# Minibinder variants against ribosomal protein uS9

Target, small ribosomal subunit protein uS9 from Methanosarcina acetivorans: MVKVVNSSGKHKTATARATVMKGTGKVRINKIPLELYTPELAMMKISEPLLIAGNDVVSGLDINVDVRGGGIIGQANAVRTAVARGIVEWTNDTAIRDNFAAYDRNLLVSDSRQKESKNFGGPGARAKYQKSYR

Starting design, a minibinder of 78 residues: VDREFDYLHLEYRIKKLIRELERKLKNGDWSSKRRKKEQRETKKYVFLYKKLGKIVKKKRKKQKAEDAAERSGLHHHH

Predicted starting complex, target first:
Amino acid sequence: MVKVVNSSGKHKTATARATVMKGTGKVRINKIPLELYTPELAMMKISEPLLIAGNDVVSGLDINVDVRGGGIIGQANAVRTAVARGIVEWTNDTAIRDNFAAYDRNLLVSDSRQKESKNFGGPGARAKYQKSYR
Amino acid sequence: VDREFDYLHLEYRIKKLIRELERKLKNGDWSSKRRKKEQRETKKYVFLYKKLGKIVKKKRKKQKAEDAAERSGLHHHH
């Protein structure tokens, strides 16, 4: 009966973890309500998945995000991915996932330049085998 | 209903942000290499947020049409 979804997002050095629960539409990033989040570009980046998913979905959720690392825009990119992934998992709705991808391919994909996949390997040439950072 | 009002407020803020970004593009100094990069990023954001605005506007029109049909449907069929 109690449902909780945990999701994550990364962008460069910024890492975000979102917790999605049944609620009344409250969204907070590091305890700051989204409506008060600054700068405006960061607030809007985080709002992207909320607006695409729509009021019917978001009004029934509370979303709390803990974000660390990177700069404020990098954090916003990490947060928006964590939120988008959280909403997709909460709803289990392929239409919502497809709408997110149609808006911006990068919305659901973490863009970690530190790479990725897993942490850098131990000493050695691990960082040299892979593709260039994408 | 507080969530519904907050959602409309976010739609308003997207329009405001687009105007601010467009004003920055019109009035800004883009002469340096760093400023040129910033200009390209700002153009990208304008593109994305205009796209977002169209998506949100479509959702609002659909909701408005559904609400209107519900009100008038007391004595009508769909």

The site was a mostly helical surface of the target, where hydrophobic L41, M44, L51 and I52 lay among charged E40, K45 and E48, with N55 and Y103 nearby. The binder met it with two helices, preceded by a short N-terminal loop. The structures and the effect of each sequence change were computed, not measured. Each mutant was built on and compared with the working design, the best sequence up to that point.

1. L48H+V56L changed two helix 2 residues: L48, which lay against target Y103, and V56, which touched target L51. The prediction was essentially unchanged, and the starting sequence remained the working design. H48 formed hydrogen bonds to target E48 and Y103, while L56 kept the old contact. Binder K51 and L52 each lost some packing, which may have offset the new bonds.

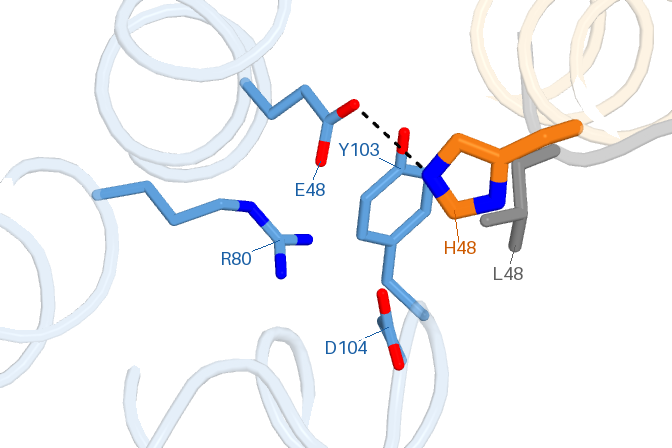
L48H, with the old side chain in gray, the new one in orange, and target E48, R80, Y103 and D104 in blue. Here and below, any dashes link polar atoms that lie close in one sampled model; the discussion ignores those that don't recur across predictions.

2. Y45F+K51R also fell in helix 2. Y45 had rested on target L41 and K45, and K51 had hydrogen-bonded to the backbone of target A102 and Y103. The mutant came out behind in the prediction and was dropped. F45 kept the same neighbors, and R51 held on to target Y103 but not A102. These small differences did not clearly explain the result.

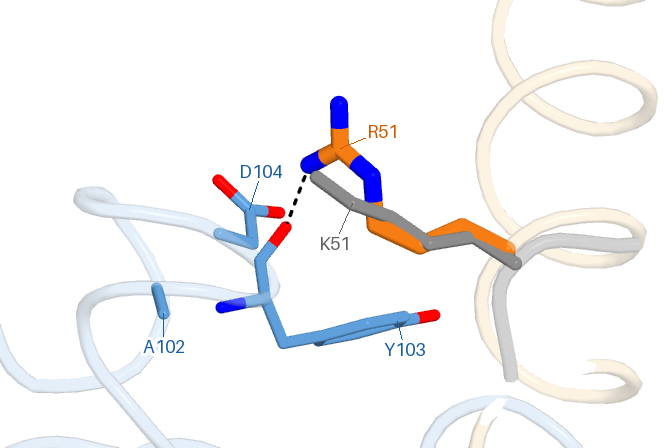
K51R beside target A102, Y103 and D104.

3. R13Y replaced a helix 1 arginine that made a salt bridge with target E40, bonded to the backbone of target E35 and touched target M43. The modelled interface deteriorated, so R13 stayed. Y13 merely leaned on target E40, which now paired with binder K16 but also lay near the like charge of binder E20. A neutral ring probably served this acidic spot less well than arginine's charge and hydrogen-bond donors.

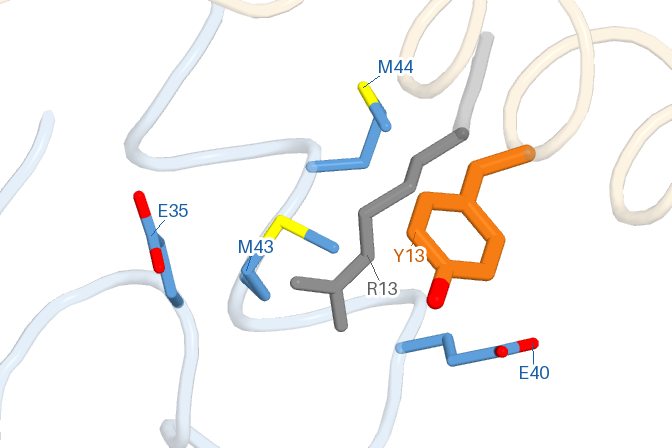
R13Y with target E35, E40, M43 and M44.

4. R13N+Y49H changed the same arginine along with Y49 in helix 2, which sat against target L41, M44 and E48 and hydrogen-bonded to that glutamate. This pair came out far behind in the prediction and was discarded. The binder could not be placed reliably, leaving no new contacts to read. The shorter side chains may have failed to reach the target's glutamates, though the blame could not be divided between them.

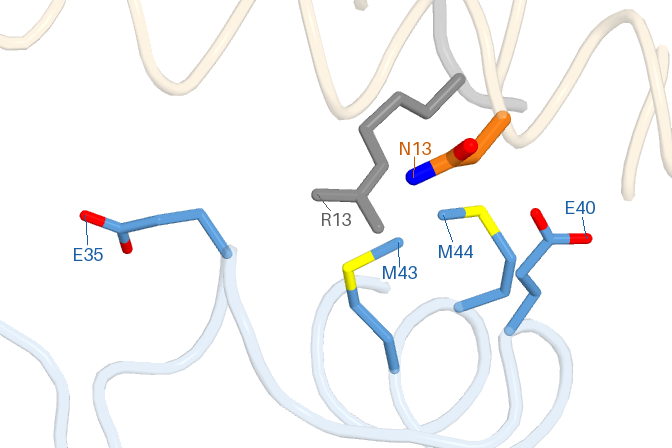
R13N shown with target E35, E40, M43 and M44.

5. D2H+Y45N combined a loop position that had no stable target contact with the helix 2 tyrosine lying on target L41 and K45. The modelled interface improved, and this mutant became the working design. H2 made no lasting contact, and N45 only grazed the tyrosine's former partners. Binder F5 gained contact with target N55, while binder Y7 and R13 lost some packing. A ring at position 45 appeared dispensable, but the contacts did not reveal which substitution helped.

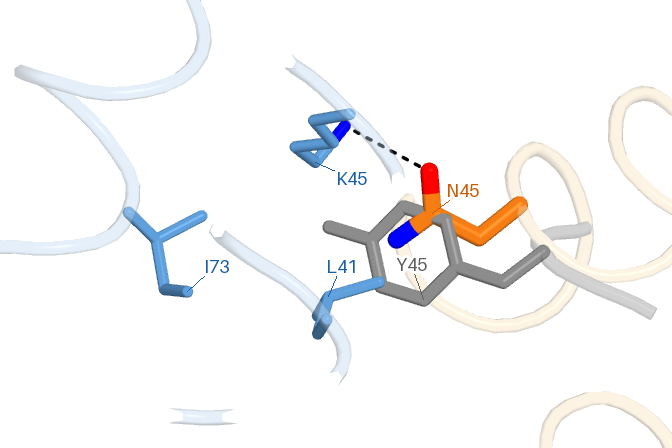
Y45N near target L41, K45 and I73.

6. I55E+K59Y altered two helix 2 residues that touched target I52; K59 also bonded to its backbone and contacted target G54. Together they were predicted to diminish binding, and neither was kept. E55 scarcely reached target I52, Y59 had no settled partner, and binder F5 lost its hold on target N55. Placing a carboxylate by a hydrophobic side chain and removing the lysine's hydrogen bond were both plausible costs.

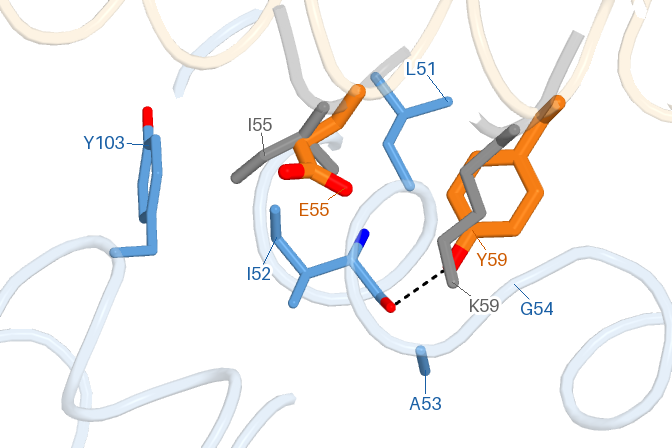
I55E+K59Y with target L51, I52, A53, G54 and Y103.

7. R3A+L52V changed a loop arginine lying on target T24 and G25, and a helix 2 leucine nestled among target M44, E48, L51, I52 and Y103. The modelled interface deteriorated sharply, and the working design stood. No dependable binding geometry emerged. Valine, shorter and less suited to a helix, may have underfilled the leucine's space, although R3A could also have contributed.

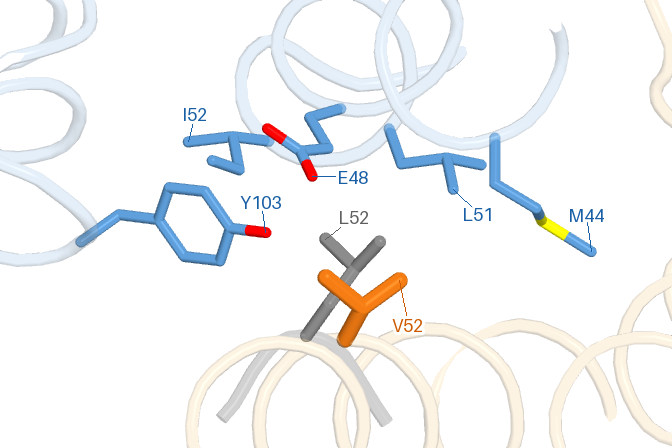
L52V among target M44, E48, L51, I52 and Y103.

8. L17F+L52H paired another substitution of that central leucine with one in helix 1, where L17 contacted target L41 and M44. The prediction put this mutant far behind, and it was set aside. Its position on the target was again uncertain. A polar histidine might have suited the largely hydrophobic surroundings poorly, or the bulkier phenylalanine might have crowded its neighbors.

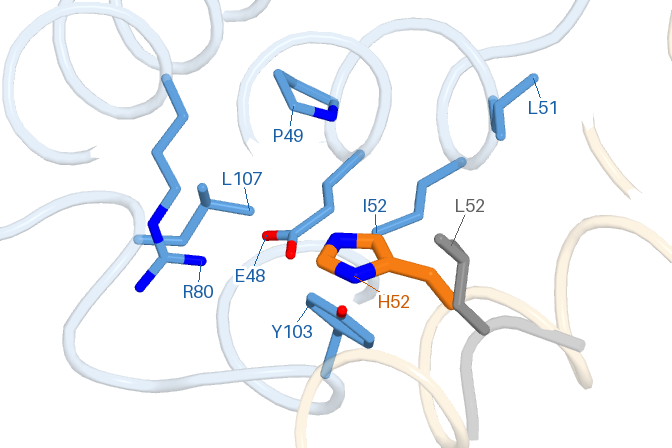
L52H, overlaid on the earlier design's pose, with target residues including E48, L51, I52 and Y103.

9. Y7T+L10M lay in helix 1. Y7 had touched target N55 and bonded to its backbone, while L10 only brushed target L51. The pair was predicted to boost binding, and both substitutions entered the working design. T7 had no consistent contact, but M10 settled against target M44 and L51. Binder R13 regained target M43, and some packing was lost elsewhere. Methionine's longer, flexible reach into the hydrophobic patch was a likely reason, though it was not tested alone.

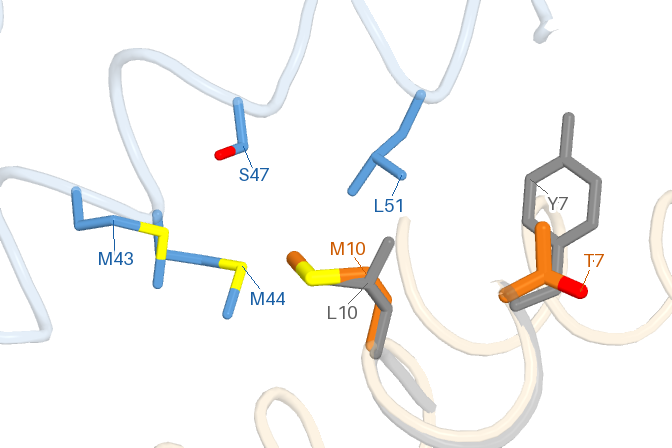
Y7T+L10M with target M43, M44, S47 and L51, the old binder superimposed on the new pose.

10. F5W+K37Y replaced a loop phenylalanine that grazed target N55 and a helix 2 lysine close to the like charge of target K12. Predicted binding held level, so neither was adopted. Y37 hydrogen-bonded to target K12, W5 found no stable partner, and binder R3 picked up target N55. Any benefit from relieving the repulsion seemed small or was cancelled by the other substitution.

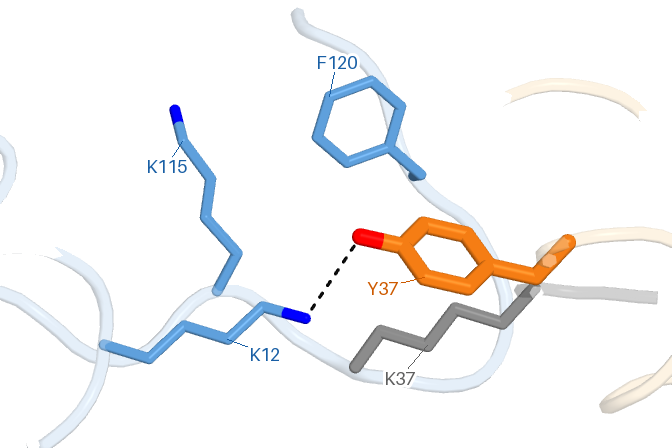
K37Y with target K12, K115 and F120.

11. R40F changed a helix 2 residue that had no persistent contact with the target. It made no appreciable difference to the prediction and was not retained. F40 did not engage the target either, although binder L48 gained a backbone hydrogen bond to target Y103. The ring presumably had nothing within reach to bury itself against.

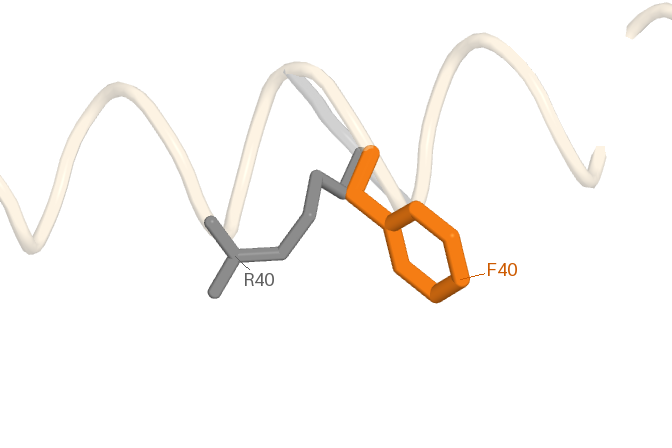
R40F, with the old binder superimposed on the new pose and no target residue near enough to draw.

12. V1Q+E4P altered the N-terminal loop, where V1 had no regular partner and E4 lightly touched target N55. The mutant came out ahead in the prediction and took over as the working design. P4 rested on target G25, V58 and S59, binder F5 gained target G54, and Q1 showed no stable contact in this model. Proline may have stiffened the loop while supplying a compact nonpolar surface, but its share was not isolated.

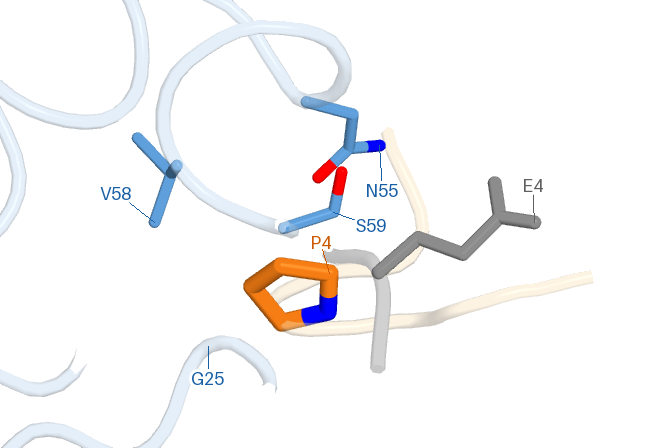
E4P with target G25, N55, V58 and S59.

13. L48Y exchanged the helix 2 leucine that now lay against target Y103 and D104. The modelled interface was about as good as before, and L48 stayed. Y48 touched the same residues, with a backbone hydrogen bond to target Y103. As with histidine in mutant 1, a ring seemed to be tolerated here without adding much.

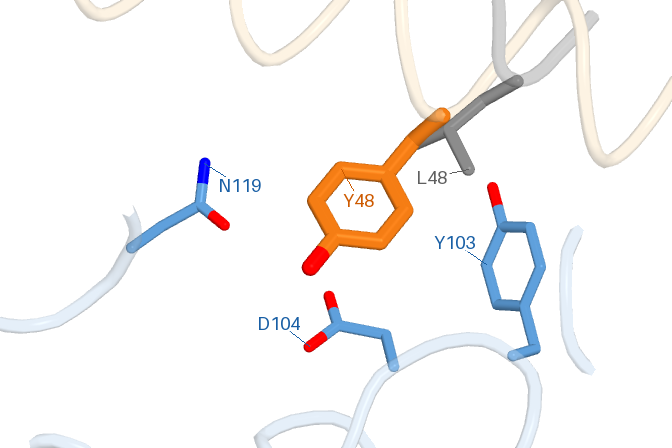
L48Y next to target Y103, D104 and N119.

14. T7Y returned tyrosine to the helix 1 position where threonine only skimmed target N55. This single substitution improved the modelled interface and was carried forward. Y7 lay across target L51 and N55 and bonded to the backbone of the latter. Binder K59 reached target G54 and binder Q63 bonded to target N55, although binder F5 lost packing and binder E66 approached the like charge of target D56. Tyrosine probably spanned a gap that threonine could not, suggesting that mutant 9 had gained in spite of Y7T.

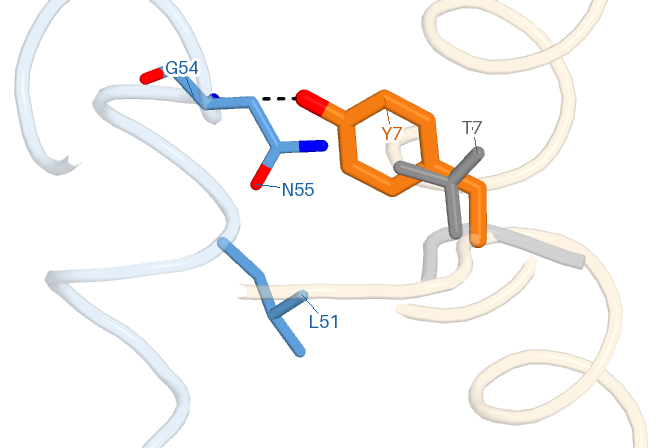
T7Y with target L51, G54 and N55.

15. K51Q+Q63E changed two hydrogen-bonding residues in helix 2: K51 reached the backbone of target A102 and Y103, and Q63 reached target N55. The mutant came out level in the prediction and was not taken up. E63 preserved the bond to target N55. Q51 still leaned on target Y103 without the backbone bonds, which hinted that they contributed little.

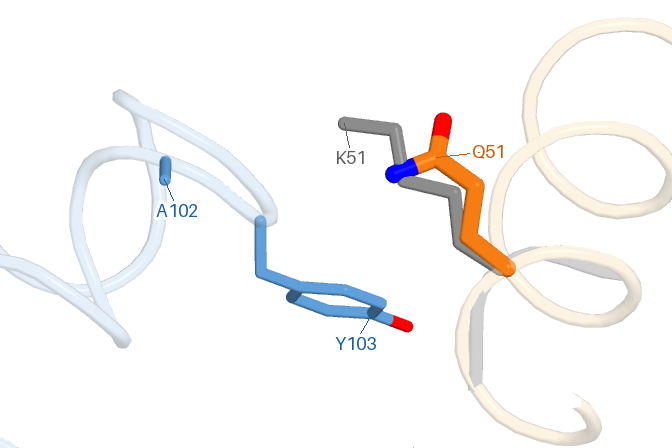
K51Q beside target A102 and Y103.

16. Q1H+K51Y replaced the same lysine and the first loop residue, which by now touched and hydrogen-bonded to target S59. Predicted binding was much the same, leaving the working design in place. H1 had no lasting contact, and Y51 kept only the packing against target Y103. Binder N45 lost its bond to target K45, and binder L52 its contact with target I52. Neither substituted position appeared to depend on its hydrogen bonds.

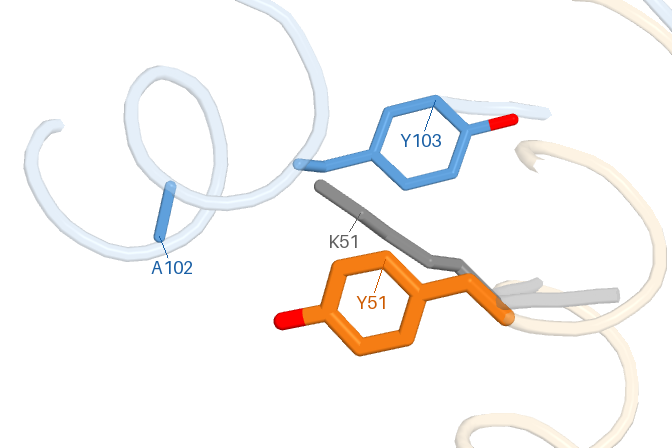
K51Y beside target A102 and Y103.

17. K16R+S72K changed one residue in each helix, neither in regular contact with the target. The modelled interface neither improved nor deteriorated noticeably, and the pair was not kept. R16 just reached target E40, and K72 remained unengaged. Both positions were probably too peripheral to matter much.

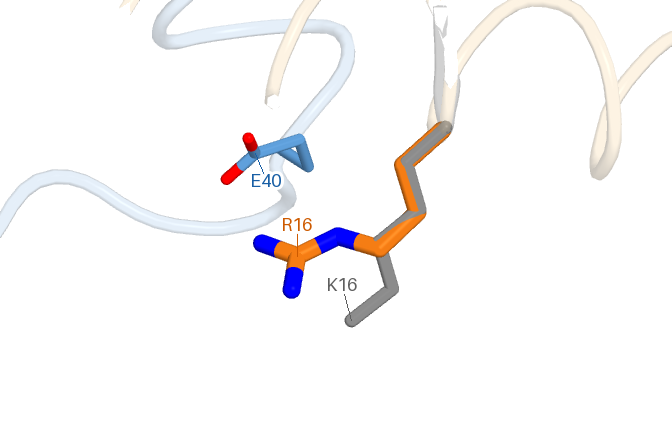
K16R near target E40.

The best design overall was mutant 14, which differed from the start by V1Q+D2H+E4P+L10M+Y45N. It came out far ahead of the starting design in the prediction, and its interface was modelled with confidence.

Final sequence: QHRPFDYLHMEYRIKKLIRELERKLKNGDWSSKRRKKEQRETKKNVFLYKKLGKIVKKKRKKQKAEDAAERSGLHHHH

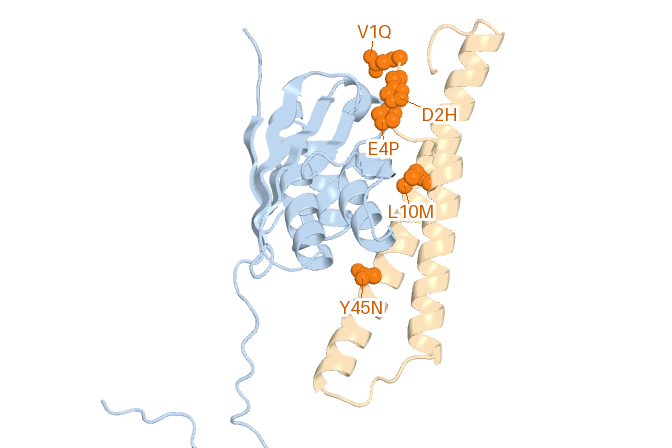
The whole final complex, with the target in pale blue, the binder in pale orange and side chains that differ from the start as orange spheres.

Against this target, the predictions favored hydrophobic cover over target L41, M44, L51 and I52, supplied by binder M10, I14, L17, L52, I55 and V56. Around that core they favored side chains long enough to both pack and make polar contacts: arginine at 13 for target E40, tyrosine at 49 for target E48, tyrosine at 7 for target L51 and N55, and lysine at 59 for the backbone of target I52. Single substitutions supported R13 and Y7 directly. The other preferences, including proline at 4 and asparagine at 45, rested on paired substitutions or contacts alone.

Binder positions 48 and 51 accepted several side chains that kept contact with target Y103, and substitutions at binder 16, 40 and 72 brought no predicted gain. The changes to avoid were replacing R13 with a neutral residue and, on the evidence of pairs, shortening L52 or making it polar, enlarging L17, shrinking Y49, or putting an acid at 55 and a ring at 59.